The target is a DUF177 domain-containing protein from Aureispira, possibly a single domain of it. Both the structures and the binding outcomes here are computed predictions, not assay results.

Target: MKALKTFTINFASLADGEHLFDYQINNKFFKNFEAALVQKGNIEVKLSLVKFLDSLELNFIFQGTVVTACNICTEDFDFPVEGADQILIKLVSEIPKQEDEFDIVYMKEGISSINIAEMLYEMLMLSIPIRTVHPTNEEGKYICNPEMLKYLEINEDIEASDQEANDGDNINPIWDELKKLK

Starting design: QKPSFFRRKRTKNFQRKIEQFARQIAEFFLELKKKGRKIDKKFVKKYIKFLEYLNYKDLSIFRLLLN

Computed backbone of the complex, before any changes:
């Protein structure tokens, strides 16, 4: 609750032009989101807010770490995350019923503030790759706990897999469904 | 049961990012299954829960992975 209030921006009192904001995402932040993919992290966020007339341009840059499980050894580790995104907000007297704009969020005029916590949460979650592994050493070997590797019989081609190799298992319906979504 | 309260409006560009994210997840799990790897169903369910939060509509691929 209190962790989300720090993500409120009172833009009504700002002059036109660029304004810079810094935010820190930490473990308390994730407790506010039931569906979070990770529960722990430490991420620095830089926001440039450009105010002009009835428009707000939000430019986000974030960098830090989240705690996630290694796909090979299953141990938690700090995984680096970074990203950037832009959101254009237009304040309007009547929100259009057909919002076909590619990058524009419409909001009712007369509001004095916005809260960016949900935007940041979604951007951050989408930036976490599903494939997370410990880094490799200078010899190209994973620095995971070697005793876990030995007992888990970990196959290294999770990281090395790339191209396709078609097989006659029951994966075909999923590939067909995925191709149709393309 | 929690009420569906209010969803932040999302742009077309962000919706495309959600679809791309979902596709990448499906492709990863398909690669694991194709290689004969056991898929942790708790892991699949975690991504289903997040995609439901995003109001992503086509979860049929992920439900097939749970079988």
């Amino acid at each position: 609750m209190k962790a989300l209030k720090t993500f409120t921006i009172n833009f009504a009192s700002l002059a036109d032009g660029e304004h810079l904001f810094d935010y820190q995402i930490n473990n308390k932040f994730f407790k506010n989101f039931e569906a979070a993919l990770v529960q722990k992290g430490n991420i620095e966020v830089k926001l440039s807010l450009v105010k002009f007339l009835d428009s707000l341009e939000l430019n986000f840059i974030f960098q830090g770490t989240v705690v996630t499980a290694c796909n090979i050894c299953t141990e938690d580790f700090d995984f680096p995350v970074e990203g950037a995104d832009q959101i254009l907000i237009k304040l309007v007297s009547e929100i259009p019923k057909q919002e076909d704009e590619f990058d524009i969020v419409y909001m009712k005029e007369g509001i004095s503030s916005i809260n960016i916590a949900e935007m940041l949460y979604e951007m951050l979650m989408l930036s976490i790759p599903i494939r997370t592994v410990h880094p490799t050493n200078e010899e190209g070997k994973y620095i995971c706990n070697p005793e876990m590797l030995k007992y888990l019989e970990i196959n290294e081609d999770i990281e090395a897999s790339d191209q396709e190799a078609n097989d006659g298992d029951n994966i075909n319906p999923i590939w067909d469904e995925l191709k149709k979504l393309k | 049961q929690k009420p569906s309260f209010f969803r932040r409006k999302r742009t077309k560009n962000f919706q495309r990012k959600i679809e791309q994210f979902a596709r990448q997840i499906a492709e990863f799990f398909l690669e694991l299954k194709k290689k004969g790897r056991k898929i942790d169903k708790k892991f699949v369910k975690k991504y289903i829960k997040f995609l439901e939060y995003l109001n992503y509509k086509d979860l049929s691929i992920f439900r097939l992975l749970l079988n």

In this 67-residue minibinder, F14, F21, I25 and F28 of helix 1 lie along the target's E122, L126, I130 and R131. Helix 2 sets F50 against target A35, L37, Y121, M125 and L126. Binder residues 11 to 13 follow target residues 100 to 104, while R8 and R10 pair with target E122. Each design is compared with its parent, the best so far.

## Design 1: F14W and F28M

F14 rests on the target's E122 and L126, and F28 on its I130 and R131. The design is predicted to bind much more weakly. The pose shifts, W14 trades target E122 for M123, and M28 keeps only I130. Either change in shape could disturb helix 1.

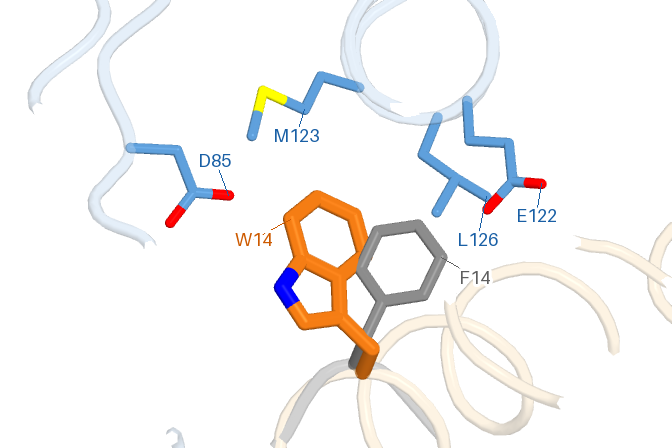
F14W near target D85, E122, M123 and L126, with the old side chain gray, the new orange and target residues blue. The close-ups each come from a single predicted structure, whose polar contacts are dashed; the text follows the consensus of the predictions, so the two can differ.

## Design 2: R8K and K12Q

R8 touches target M119 and pairs with E122; K12 lies against target D100 and F102. These substitutions are predicted to impair binding severely. K8 finds no lasting partner, and Q12 moves to target E101. Removing a positive charge beside this acidic loop may contribute.

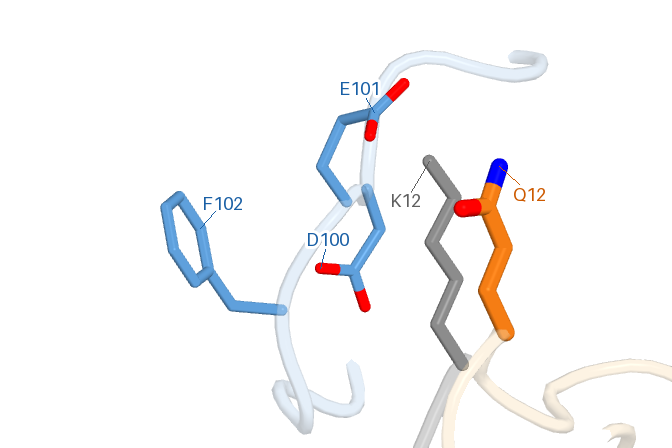
K12Q beside target D100, E101 and F102.

## Design 3: N13M and E31Q

N13 hydrogen-bonds to target D103 and, backbone to backbone, to F102. E31 forms a salt bridge with target R131. A weaker binder is expected. M13 stays by D103 but leaves F102, and Q31 disengages. Either polar loss could matter.

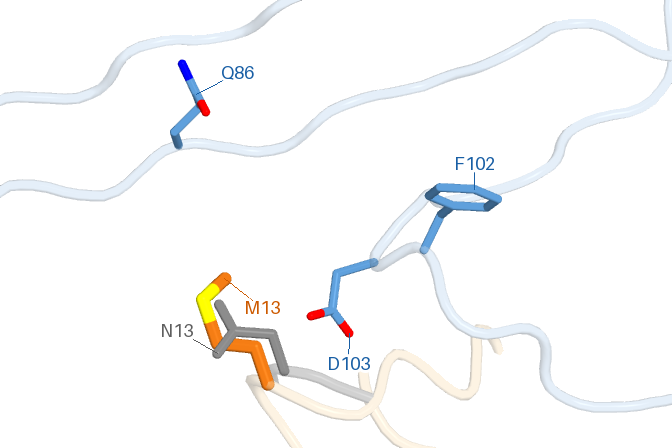
N13M with target Q86, F102 and D103.

## Design 4: K46V and Y47F

Both residues touch target L37; K46 also hydrogen-bonds to its backbone, and Y47 reaches target I130. The pair is predicted to destabilize the complex greatly. The packing survives in a shifted pose, but valine cannot supply lysine's hydrogen bond, a possible cause.

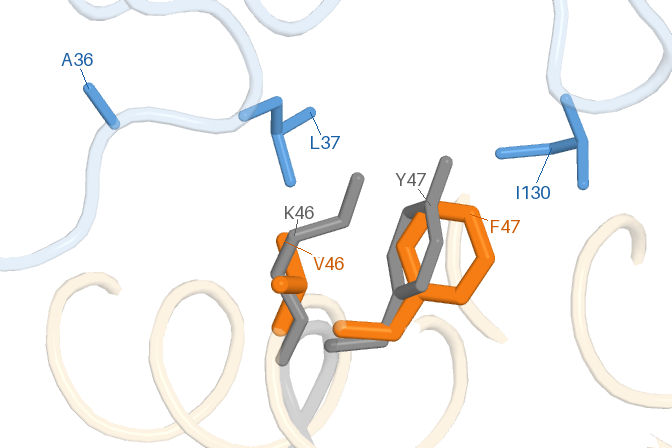
Y47F and K46V near target A36, L37 and I130.

## Design 5: K49W and Y56F

K49 hydrogen-bonds to the backbone of target E34 and touches A35, while Y56 has no regular partner. This design is predicted to bind more weakly. W49 lies against both target residues without the hydrogen bond, and F56 reaches target L181. The added packing may not repay the polar losses, which include R8's bridge to target E122.

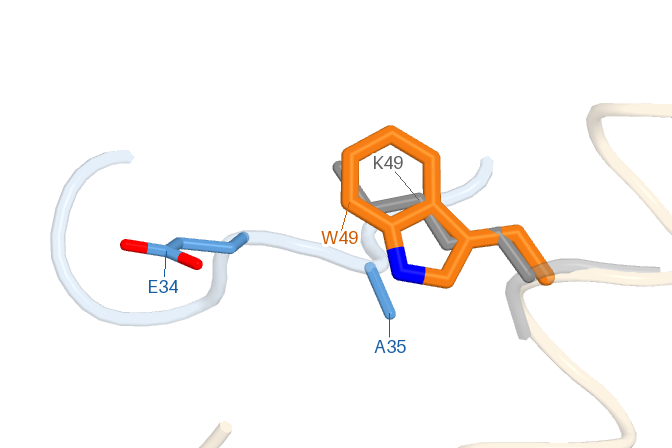
K49W beside target E34 and A35.

## Design 6: R8V and F50Y

R8 engages target M119 and E122, and F50 covers the largely hydrophobic patch around target M125. A far weaker binder is expected. V8 gains nonpolar neighbours, including target I87 and V105, but gives up the salt bridge. Y50 loses target A35 and L126, so its hydroxyl may fit poorly.

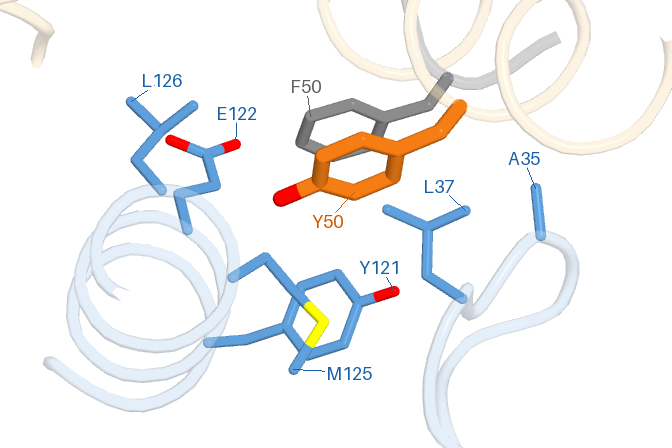
F50Y among target A35, L37, Y121, E122, M125 and L126.

## Design 7: K12N and K35R

K12 rests on target D100 and F102, whereas K35 is free. The substitutions are predicted to impair binding. N12 makes a backbone hydrogen bond to target D103, and R35 grazes target S161 and Q163. Like glutamine, asparagine loses lysine's contacts, suggesting that a long, positive side chain suits position 12.

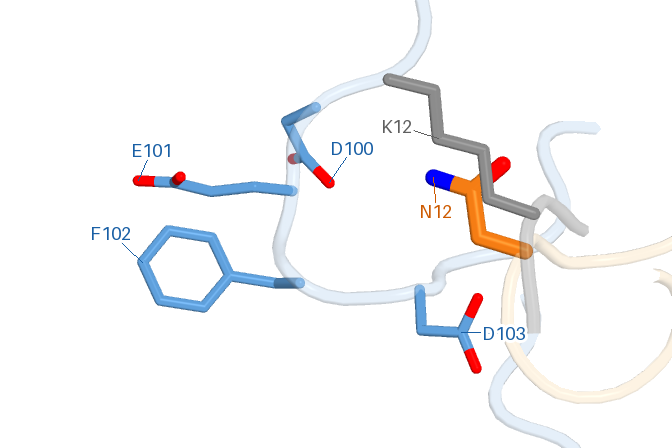
K12N near target D100, E101, F102 and D103.

## Design 8: K17H and R23W

K17 forms a salt bridge with target D85; R23 holds no stable contact. Binding is predicted to be much weaker. Neither new residue engages the target. Histidine, shorter and mostly neutral, is probably a poor partner for D85.

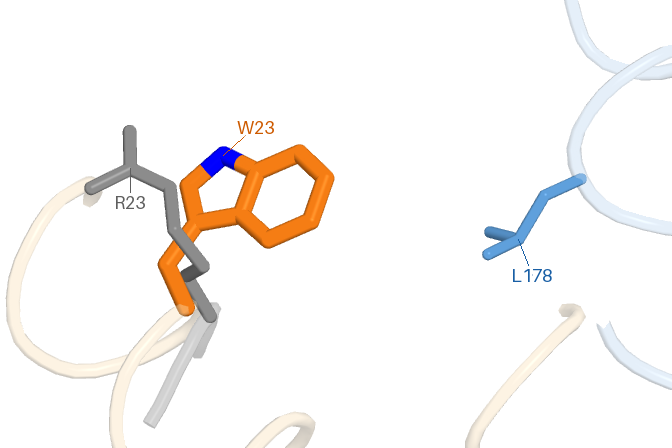
R23W near target L178.

## Design 9: Q24R and Y56E

Q24 only brushes target I130, and Y56 is unengaged. The changes are predicted to destabilize the complex. Neither replacement finds a partner, and the shifted pose loses the bridges from R8 and R10 to target E122. Local contacts do not explain the shift.

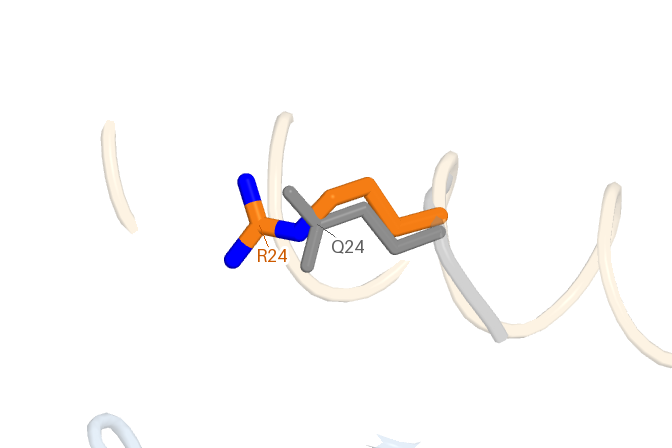
Q24R, with no target residue close enough to draw.

## Design 10: R16I and K49F

R16 has no consistent contact, while K49 bonds to the backbone of target E34. The result is expected to be a weaker binder. I16 skims target F102, and F49 lies on target E34 and A35. As with tryptophan, losing lysine's hydrogen bond is a plausible cost.

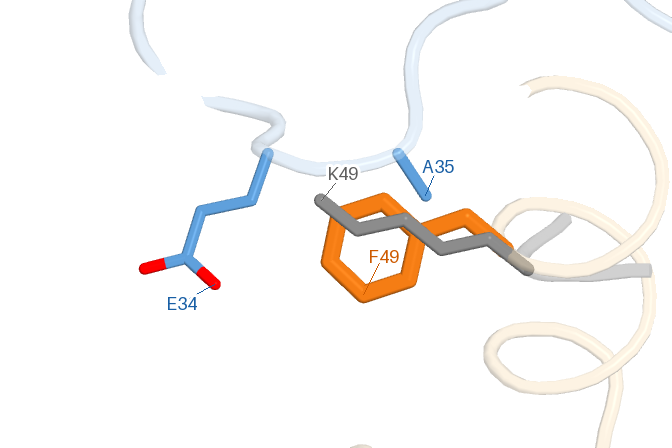
K49F beside target E34 and A35.

## Design 11: F21Y and R37K

F21 touches target L126, and R37 makes no lasting contact. This design is predicted to bind more tightly, and it becomes the parent. In an adjusted pose, Y21 adds packing on target L37 and I130 and hydrogen-bonds to the backbones of M125 and I128. K37 remains free. The hydroxyl plausibly anchors the ring by satisfying backbone groups, though neither substitution is tested alone.

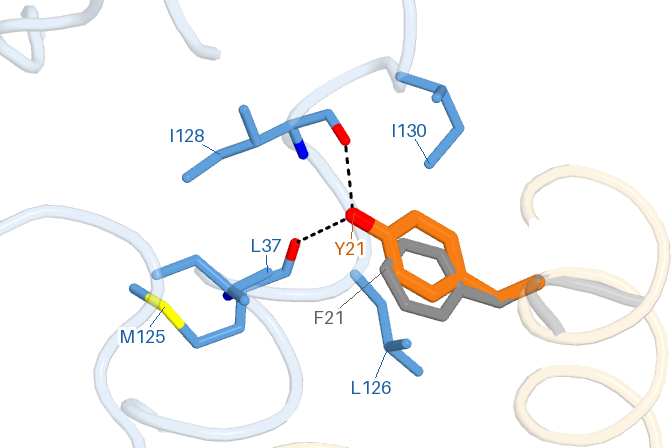
F21Y with target L37, M125, L126, I128 and I130, the old binder superposed on the new pose.

## Design 12: Q24N and L54D

Q24 lightly touches target I130, and L54 rests against target E122. The pair is predicted to impair binding severely. No reliable pose emerges, so new contacts cannot be assigned. Repulsion between aspartate and E122 is one possibility.

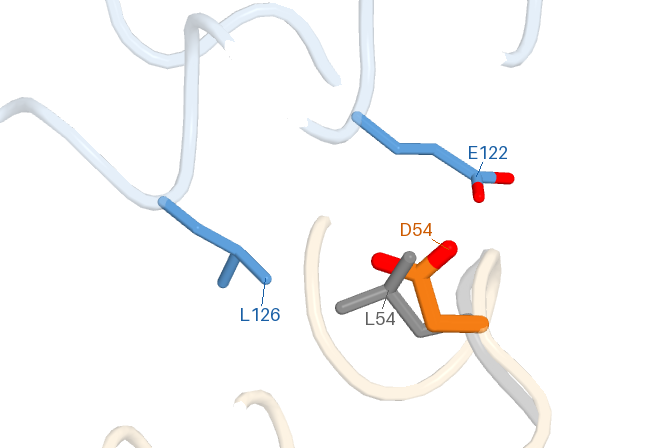
L54D near target E122 and L126, the variant superposed on the earlier pose.

## Design 13: Q1W and F28L

Q1 is free, and F28 lies on target I130 and R131. A much weaker binder is expected. W1 meets target L4, and L28 keeps both neighbours, but the pose moves and K12 and N13 leave target F102. The local contacts offer no clear explanation.

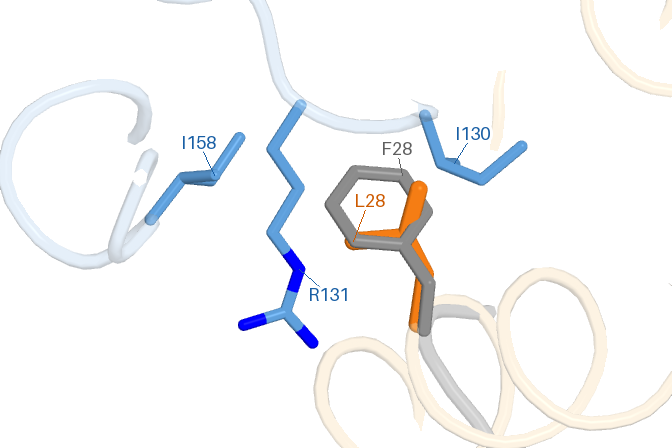
F28L near target I130, R131 and I158, the old binder superposed on the new pose.

## Design 14: T11F and F28I

T11 sits against target D103 and I104, and F28 against I130 and R131. Together the substitutions are predicted to destabilize the complex greatly. F11 disengages, I28 keeps only I130, and N13 loses its backbone bond to target F102. Position 11 may lack room for a ring. Position 28 may need one, since methionine, leucine and isoleucine all accompany large predicted losses, although always alongside another substitution.

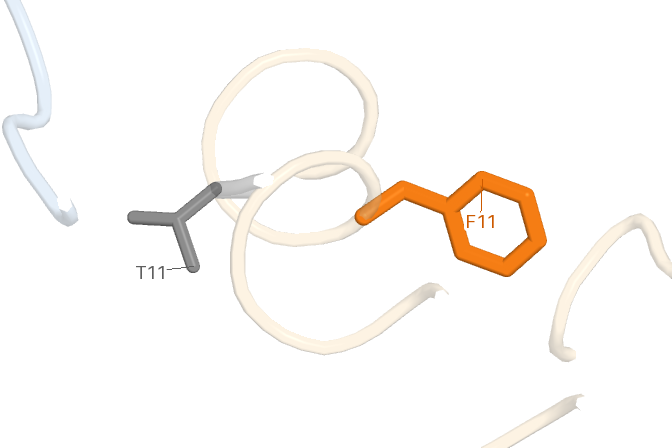
T11F, the old binder superposed on the new pose, with no target residue close enough to draw.

## Design 15: E31D and F43R

In the current parent, neither E31 nor F43 keeps a regular target contact. The substitutions are predicted to improve binding, and both carry forward into the new parent. R43 hydrogen-bonds to the backbone of target I130, while D31 stays free. As the pose shifts, K35 pairs with target D162 and E27 meets target W175. Replacing an idle ring with a long hydrogen-bond donor may explain the gain, though D31 could contribute.

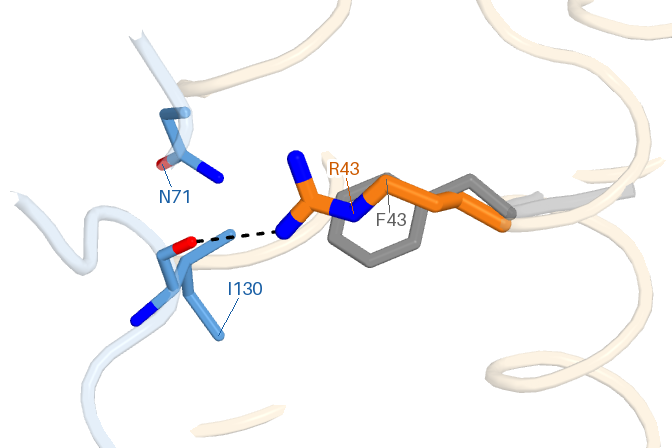
F43R near target N71 and I130, the old binder superposed on the new pose.

## Design 16: I25A and K35R

I25 rests on target I130, and K35 now pairs with target D162. The design is predicted to bind more weakly. A25 scarcely reaches I130, R35 loses the bridge, and Y21 loses its hydrogen bonds. Isoleucine's bulk may help hold Y21 in position, but K35R also appears in an earlier predicted loss.

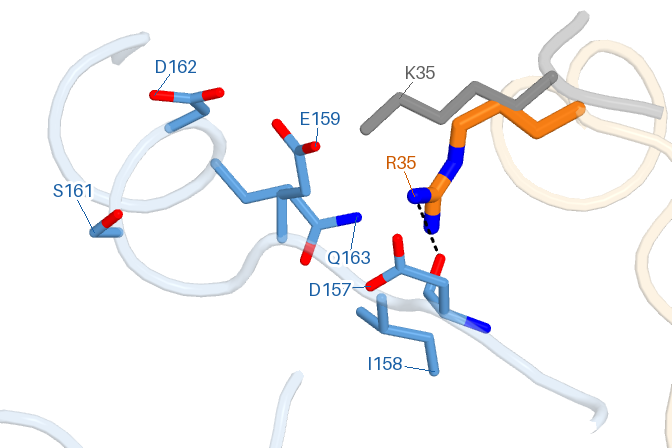
K35R near target D157, I158, E159, S161, D162 and Q163.

## Design 17: R43G and F50M

R43 bonds to the backbone of target I130, and F50 contacts target L37, Y121, M125 and L126. These changes are predicted to impair binding. G43 makes no contact, M50 loses L126 as tyrosine did, and Y21's hydrogen bonds disappear. Phenylalanine may fill this patch best, while glycine could also loosen helix 2.

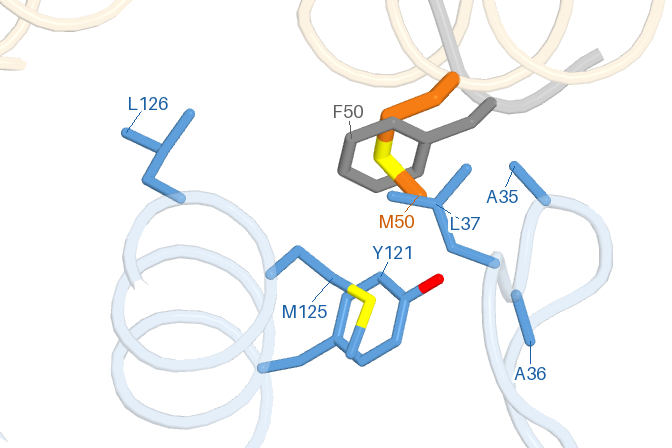
F50M among target A35, A36, L37, Y121, M125 and L126.

## Design 18: Y56K and D58F

Y56 is unengaged, and D58 touches target L181. The complex is predicted to be strongly destabilized. K56 stays free, while F58 settles on target F102 and E122. The new ring may pull the binder out of register, since the bridges from R10 to target E122 and from K17 to target D85 both break.

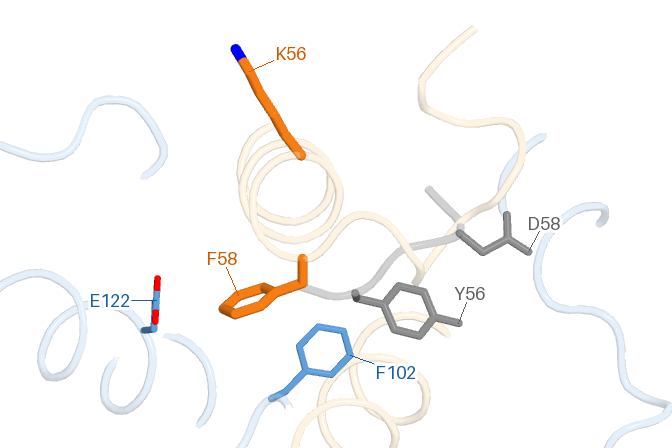
D58F and Y56K with target F102 and E122, the old binder superposed on the new pose.

## The final design

Design 15 is the best overall, carrying F21Y, E31D, R37K and F43R. It is predicted to bind much more tightly than the starting design, and its interface is modelled with confidence.

Final design: QKPSFFRRKRTKNFQRKIEQYARQIAEFFLDLKKKGKKIDKKRVKKYIKFLEYLNYKDLSIFRLLLN

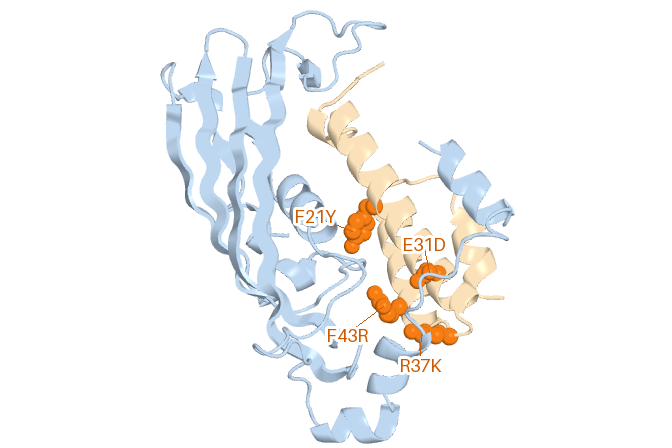
The final complex, with the target pale blue, the binder pale orange and the substituted side chains as orange spheres.

## What the target wants

Because the substitutions come in pairs, preferences at single positions are inferences. The predictions favor a hydrophobic core over target L37, Y121, M125, L126 and I130, supplied by phenylalanines at binder positions 14, 28 and 50, with I25 and Y47. They also favor side chains that hydrogen-bond to the target's backbone: Y21 to M125 and I128, R43 to I130, and K46 to L37.

Around this core, the predictions favor positive residues facing target acids, with binder R10 at E122, K12 at D100, K17 at D85 and K35 at D162. Small, polar T11 and N13 suit target residues 102 to 104. Binder L30, I61 and L64 also rest on target I174, though their contribution is untested.

The predictions disfavor aliphatic replacements for binder F28 or F50, a hydroxyl at 50, aromatic rings at 11, 49 or 58, and an acid at 54 beside target E122. Extra nonpolar contacts repeatedly accompany weaker predicted binding when they come at the expense of existing hydrogen bonds and salt bridges.